The target is a helix-turn-helix domain-containing protein from Nostocales.

Target sequence: MKLNSLGYSARPTLDNYSCQEIAQVLQLNFSTVTRWVKRGWLKATRRSARHYQIRRWHLKQFFENPPQSIKKRIAALDTEAINYLLGRKA

Starting nanobody, numbered sequentially along the chain like the target: QVQLQESGGGLVQPGGSLRLSCAASGSTISDYGLGWYRQDPGKGRELVALITSYGSPFYAGSVKGRFTISRDNAKNTVYLEMSSLKPEDTAVYYCNAIGYDRSGDKYSFWGQGTQVTVSS

Folding the sequences together gives this model.
Amino acid sequence: MKLNSLGYSARPTLDNYSCQEIAQVLQLNFSTVTRWVKRGWLKATRRSARHYQIRRWHLKQFFENPPQSIKKRIAALDTEAINYLLGRKA
Amino acid sequence: QVQLQESGGGLVQPGGSLRLSCAASGSTISDYGLGWYRQDPGKGRELVALITSYGSPFYAGSVKGRFTISRDNAKNTVYLEMSSLKPEDTAVYYCNAIGYDRSGDKYSFWGQGTQVTVSS
């Protein structure tokens, strides 16, 4: 597997995302996505001090069963963007 | 400070094709998410396509299969290849770059827009 200069896979075809990519697709603050990870709501592998790798399967579990405190916010997200991240046909 | 300049708009017949370009200056685009939005008179801007800093494209349903977004970080440019154009695609098209500050808050830069007109 080839890694970019930061030691992460840069390819979405491996069903892995960075917090930055998720934030860009959902049009959210980067800090919002990292908070999901830091709260333990969105499972991720820490690749370095500043970078997480999120598997698509864990992102699916998060969107399908979000914590009660953010259910309303998750429901307001762009459904097409979520389906894209989850590999669903639009 | 990023400055964005769109080009490639114009008048085209239904079914035609256009290629929009957006050249960035003032900073490299490699860490930015890049997008194309469009705006009808009297309406807000709607997302047409975006491409992440990792190169992953995302499209609005209305253009999927007809438009292709791409980025060339070496040329500091983002493109929108538009095919099978319809009168409903008539709009001003804006280039957008999304970055994040040290606190992780989103900020954006916008171009001035380029007119696309598809006459029926």
């Amino acid at each position: 597997m080839k890694l970019n200069s930061l030691g992460y896979s840069a390819r979405p075809t491996l069903d892995n995302y960075s917090c930055q990519e998720i934030a860009q697709v959902l049009q959210l603050n980067f800090s919002t996505v990292t908070r999901w990870v830091k709260r333990g709501w969105l499972k991720a592998t820490r690749r370095s001090a500043r970078h997480y790798q999120i598997r698509r399967w864990h992102l699916k579990q998060f969107f399908e069963n979000p914590p009660q405190s953010i259910k309303k916010r998750i429901a307001a997200l762009d459904t097409e963007a979520i389906n894209y991240l989850l590999g669903r046909k639009a | 400070q990023v400055q964005l300049q769109e080009s490639g708009g114009g008048l085209v017949q239904p079914g035609g094709s256009l290629r929009l370009s957006c050249a960035a200056s003032g900073s490299t685009i490699s860490d930015y998410g890049l997008g194309w939005y469009r705006q009808d008179p009297g309406k807000g801007r709607e997302l047409v396509a975006l491409i992440t800093s990792y190169g992953s494209p995302f499209y609005a349903g209305s253009v999927k299969g007809r438009f292709t977004i791409s980025r060339d970080n070496a040329k500091n440019t983002v493109y929108l290849e538009m095919s099978s154009l319809k009168p409903e695609d008539t709009a001003v098209y804006y280039c957008n770059a999304i970055g994040y500050d040290r606190s992780g808050d989103k900020y954006s830069f916008w171009g001035q827009g380029t007119q696309v007109t598809v006459s029926s």

All structures and binding changes described here are computed predictions, not measurements.

Here G104W, in the binder's CDR3, lowers predicted binding sharply. The glycine hydrogen-bonds backbone to backbone with target F30 and S31, whereas the tryptophan mutant cannot be placed reliably. So close an approach probably leaves little room for a side chain. The starting design remains the reference.

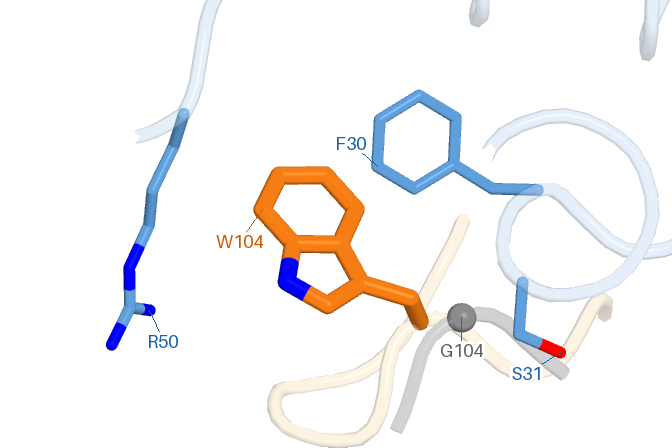
G104W beside target F30, S31 and R50, with the old side chain gray, the new one orange and target residues blue. Only one of the repeated predictions is pictured each time, with dashes for its possible hydrogen bonds; some don't hold up in repeat predictions, and the text doesn't count them.

The D105E variant is predicted to bind the target better. This CDR3 aspartate only grazes target N29 and S31, but glutamate hydrogen-bonds to both, and binder G104 gains a backbone bond to S31. The extra methylene plausibly brings the side chain into closer contact with this patch. The mutant becomes the reference.

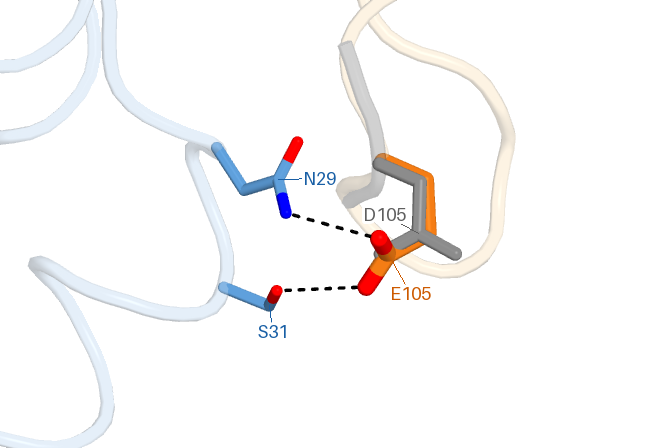
D105E with target N29 and S31.

For S53M, S56D and F58W together, the prediction is strongly unfavorable. In the reference's CDR2, S53 hydrogen-bonds to target Q20 and Q24, S56 hydrogen-bonds to target E21, and F58 rests against target E80, A81 and Y84. The mutant has no dependable binding mode and is discarded. Lost hydroxyls, an acid facing E21 and a larger ring could each contribute.

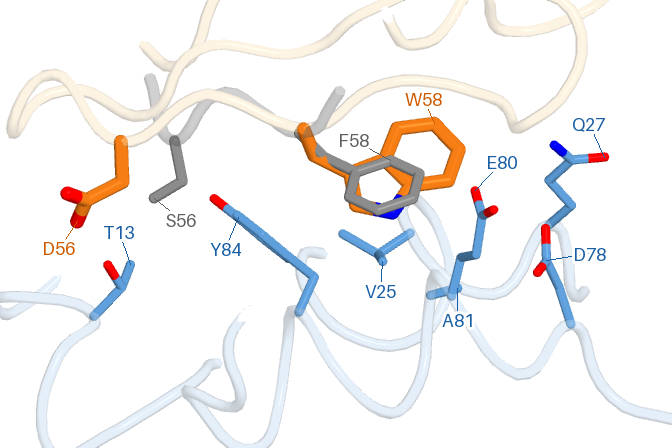
F58W and S56D with target residues including E80, A81 and Y84.

Carrying F58R and Y100F, the binder is predicted to interact more weakly than the reference. R58 keeps only target Y84 of the phenylalanine's partners. In CDR3, F100 still lies against target Q20, A23, N29 and F30, but lacks the tyrosine's hydrogen bonds to the backbone of A23, Q24 and L28. The binder shifts, its K106 meets target Q27 more closely, and its G61 loses a backbone bond to target E80. Either replacement could explain the decline, and neither is kept.

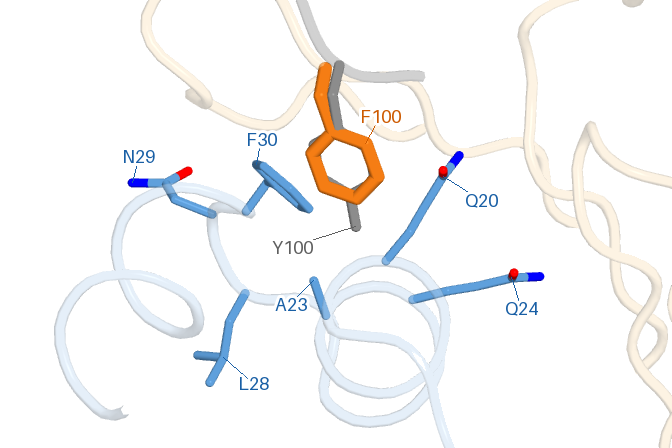
Y100F with target Q20, A23, Q24, L28, N29 and F30.

G55D matches the reference in predicted binding, or nearly so. This CDR2 glycine just brushes target Y8, while aspartate forms a salt bridge with target K2. An exposed ion pair may do little more than repay the cost of shedding water. The reference is unchanged.

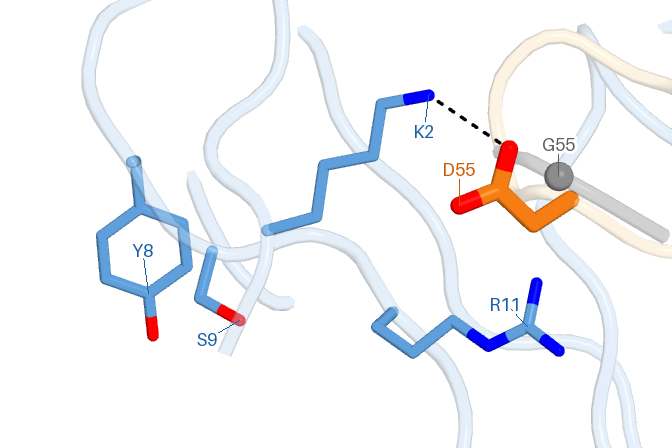
G55D with target K2, Y8, S9 and R11.

Here S53G greatly lowers predicted binding. Glycine preserves the backbone bond to target Q24 but gives up the serine's side-chain bonds to Q20 and Q24. Although binder Y54 gains contact with target A10, binder D31 loses its bond to Q20, Y100 its contact with A23, and G104 its added bond to S31. The small hydroxyl thus appears to steady the interface well beyond its own site, and serine is retained.

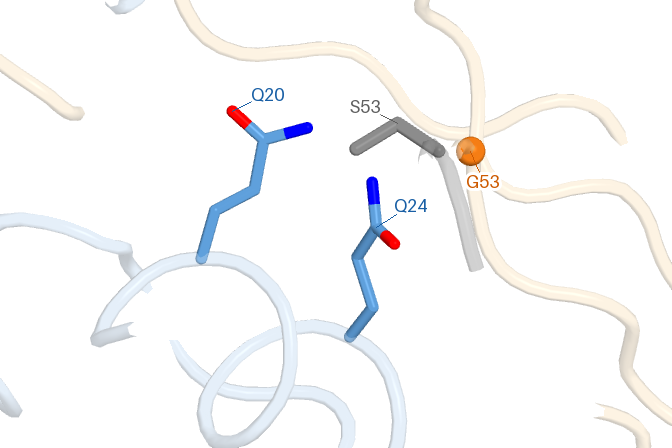
S53G with target Q20 and Q24.

The Y54H and Y100N variant is expected to bind far worse. In the reference, binder Y54 lies against target M1, R11, S18 and E21 and hydrogen-bonds to S18, while Y100 combines ring packing with bonds to the target's backbone. No trustworthy complex emerges, so the pair is dropped. Asparagine is probably too short to do the work of Y100, though its effect is not isolated.

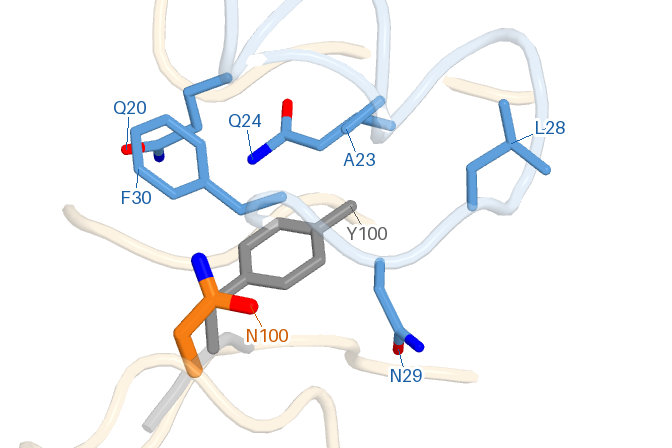
Y100N, laid onto the earlier design's pose, with target Q20, A23, Q24, L28, N29 and F30.

For Y54L, the predicted effect on binding is about neutral. Leucine keeps only the contact with target E21, giving up the hydrogen bond to S18, while binder L50 gains contact with target Q24. The tyrosine's many contacts therefore seem dispensable. The reference stands.

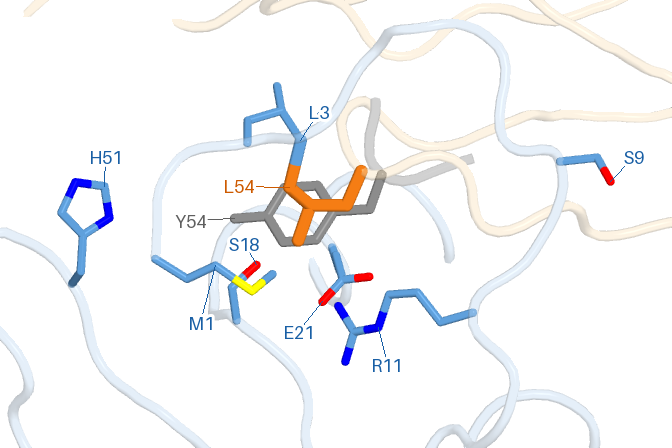
Y54L with target residues including M1, R11, S18 and E21.

Carrying S56A, Y100T and E105R, the binder forms a much weaker predicted interaction than the reference. Alanine removes the hydroxyl that bonds to target E21, threonine removes the ring beside target Q20 and F30, and arginine reverses the charge next to target N29 and S31. With no reliable model of the complex, these effects cannot be separated. None is carried forward.

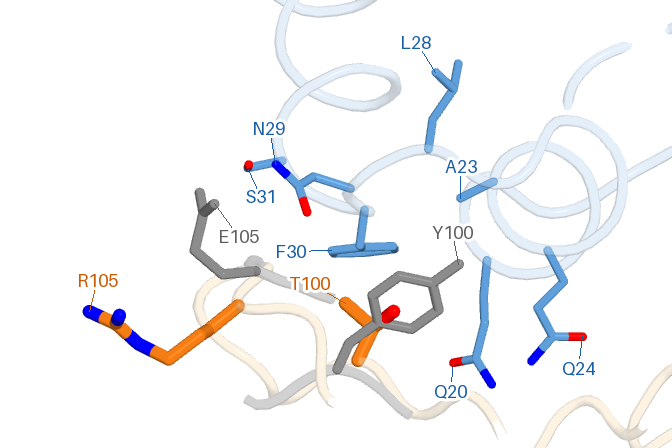
Y100T and E105R, laid onto the earlier design's pose, with target Q20, A23, Q24 and L28 through S31.

The set G33A, P57E and G104N falls far short of the reference in predicted binding. Binder G33, in CDR1, makes only marginal contact with target Q24, the backbone of P57 bonds to target Y84, and G104 pairs with target F30 and S31. The mutant's placement is uncertain, and it is set aside. Since G104W alone had a similar effect, losing that glycine is a plausible cause.

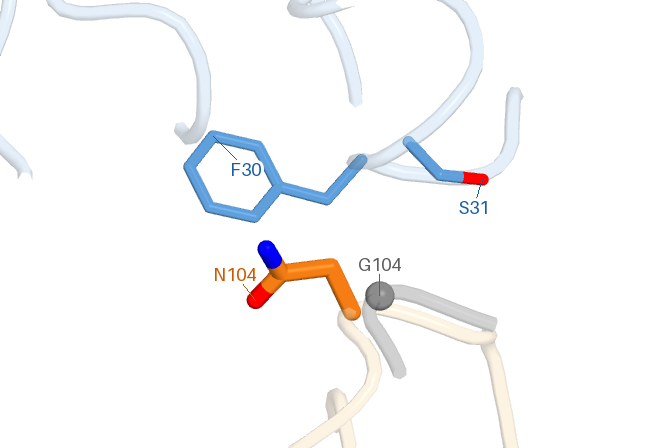
G104N with target F30 and S31.

Here Y54S with P57E lowers predicted binding. S54 hydrogen-bonds to target E21 in place of the tyrosine's broader contacts, while E57 loses the backbone bond to target Y84 and merely skims S9. The binder moves, and its S53 loses a bond to target Q24. Proline may help hold CDR2 in shape, but the serine could also be responsible. Both are dropped.

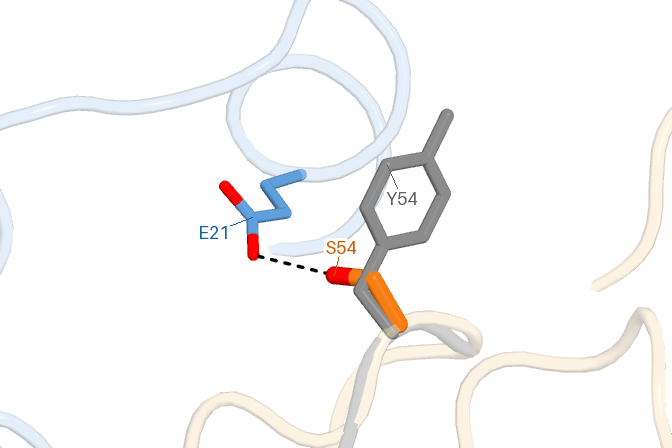
Y54S with target E21, the old binder laid onto the new pose.

The Y54N and G104Y variant is predicted to bind much worse. Asparagine shortens the side chain facing target S18 and E21, and tyrosine adds a ring where the binder's backbone meets target F30 and S31. No convincing complex is obtained, and the reference stays. Position 54 tolerated leucine, so suspicion falls mainly on position 104.

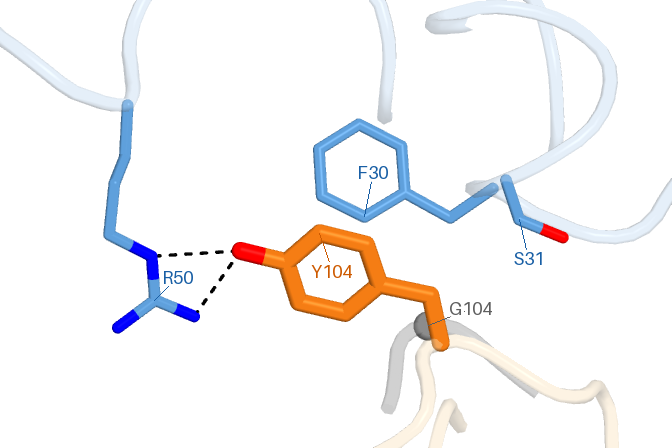
G104Y with target F30, S31 and R50.

For G33A, I98V and S103R together, the prediction is favorable. The methyl group of A33 settles against target Q24, which glycine hardly reached. In CDR3, V98 has no lasting target contact and R103 only grazes target S31, like the residues they replace. As the binder shifts, its Y54 gains contact with target Q20 and loses packing against S18, while its D31 and G61 lose their backbone bonds to target Q20 and E80. Alanine offers the most visible explanation, but the gain belongs to the set, which becomes the reference.

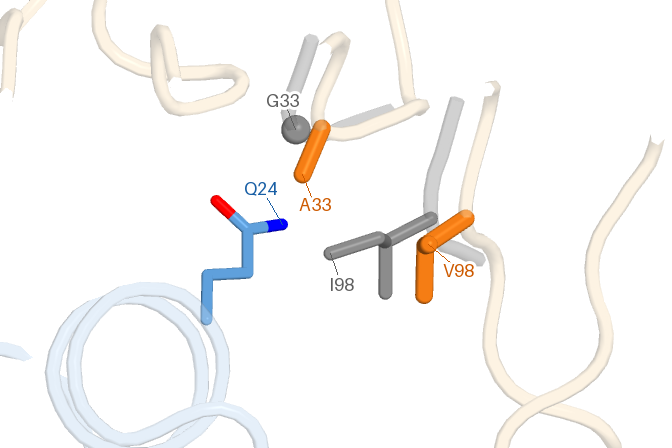
G33A and I98V with target Q24.

Carrying R102Y and E105I, the binder roughly equals the reference in predicted binding. Neither residue at binder position 102 holds a steady contact. I105 stays against target N29 but cannot make the glutamate's hydrogen bonds to N29 and S31. Unless the tyrosine compensates indirectly, close contact may matter more here than those bonds. The reference is kept.

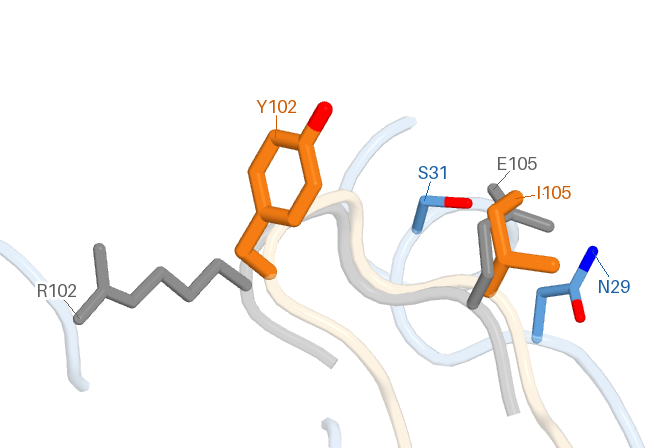
E105I and R102Y with target N29 and S31.

The pair S53H and G104P performs far below the reference in predicted binding. The binder adopts a different pose, in which H53 makes a backbone bond to target E21 instead of the serine's bonds to Q20 and Q24. P104 lies against target Q20 and F30, without the glycine's backbone pairing. Proline has no amide hydrogen to donate, and histidine may be too large for the serine's site. Neither is adopted.

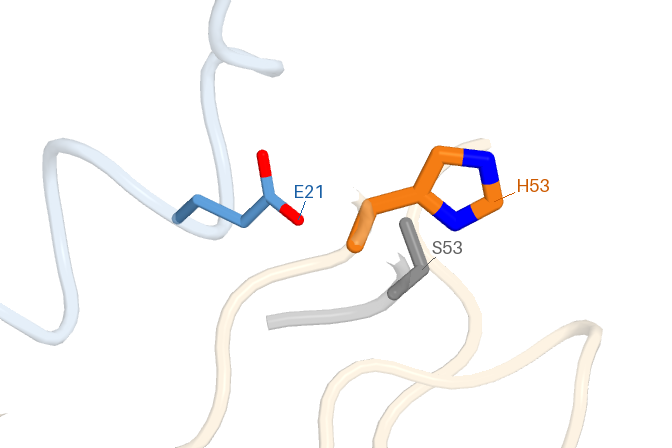
S53H with target E21, the old binder laid onto the new pose.

Here Y54E with K106R raises predicted binding. E54 keeps the hydrogen bond to target S18 and the contact with E21, though it no longer lies against Q20 and brings a negative charge close to E21. In CDR3, R106 trades the lysine's bond to the backbone of target Q27 for packing against Q27 and N29, keeping its own backbone bond to N29. Binder G61 regains its bond to target E80. Arginine's broad side chain may outweigh the repulsion, but the contacts do not settle the cause. Both replacements are kept.

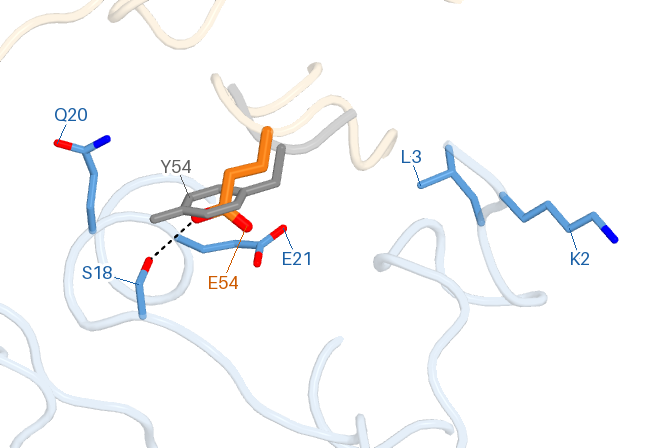
Y54E with target K2, L3, S18, Q20 and E21.

This last mutant is the best overall. It carries G33A, Y54E, I98V, S103R, D105E and K106R, has a confidently modelled interface, and is predicted to bind far better than the starting design.

Final sequence: QVQLQESGGGLVQPGGSLRLSCAASGSTISDYALGWYRQDPGKGRELVALITSEGSPFYAGSVKGRFTISRDNAKNTVYLEMSSLKPEDTAVYYCNAVGYDRRGERYSFWGQGTQVTVSS

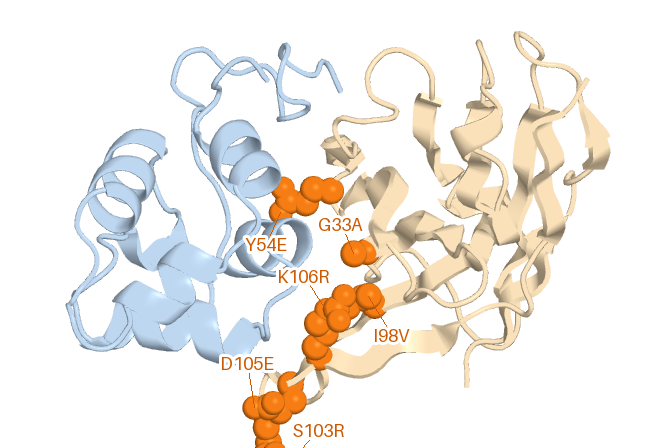
The final complex, with the target pale blue, the binder pale orange and side chains that differ from the start as orange spheres.

Against this target, the predictions favor a binder that engages the stretch from Q20 to S31 with close packing and hydrogen bonds. The clearest preferences are binder S53, whose small hydroxyl reaches target Q20 and Q24, and binder G104, which allows backbone pairing with target F30 and S31. Binder Y100 offers both a ring and a hydroxyl to the surface between them. In CDR2, the hydroxyls of T52 and S56 meet target E21, while P57 and aromatic F58 engage the helix bearing target Y84. Replacements at 56, 57, 58 and 100 were only tried in combination, so their individual importance is less certain.

Around this core, the predictions favor glutamate over aspartate at binder position 105, where isoleucine also seems acceptable. Alanine at 33 and arginine at 106 add packing within improved sets, and position 54 accommodates tyrosine, leucine or glutamate. The predictions argue against any side chain at 104, against replacing S53, and against stripping the ring or hydroxyl from Y100. A new salt bridge at position 55 brings no evident predicted benefit.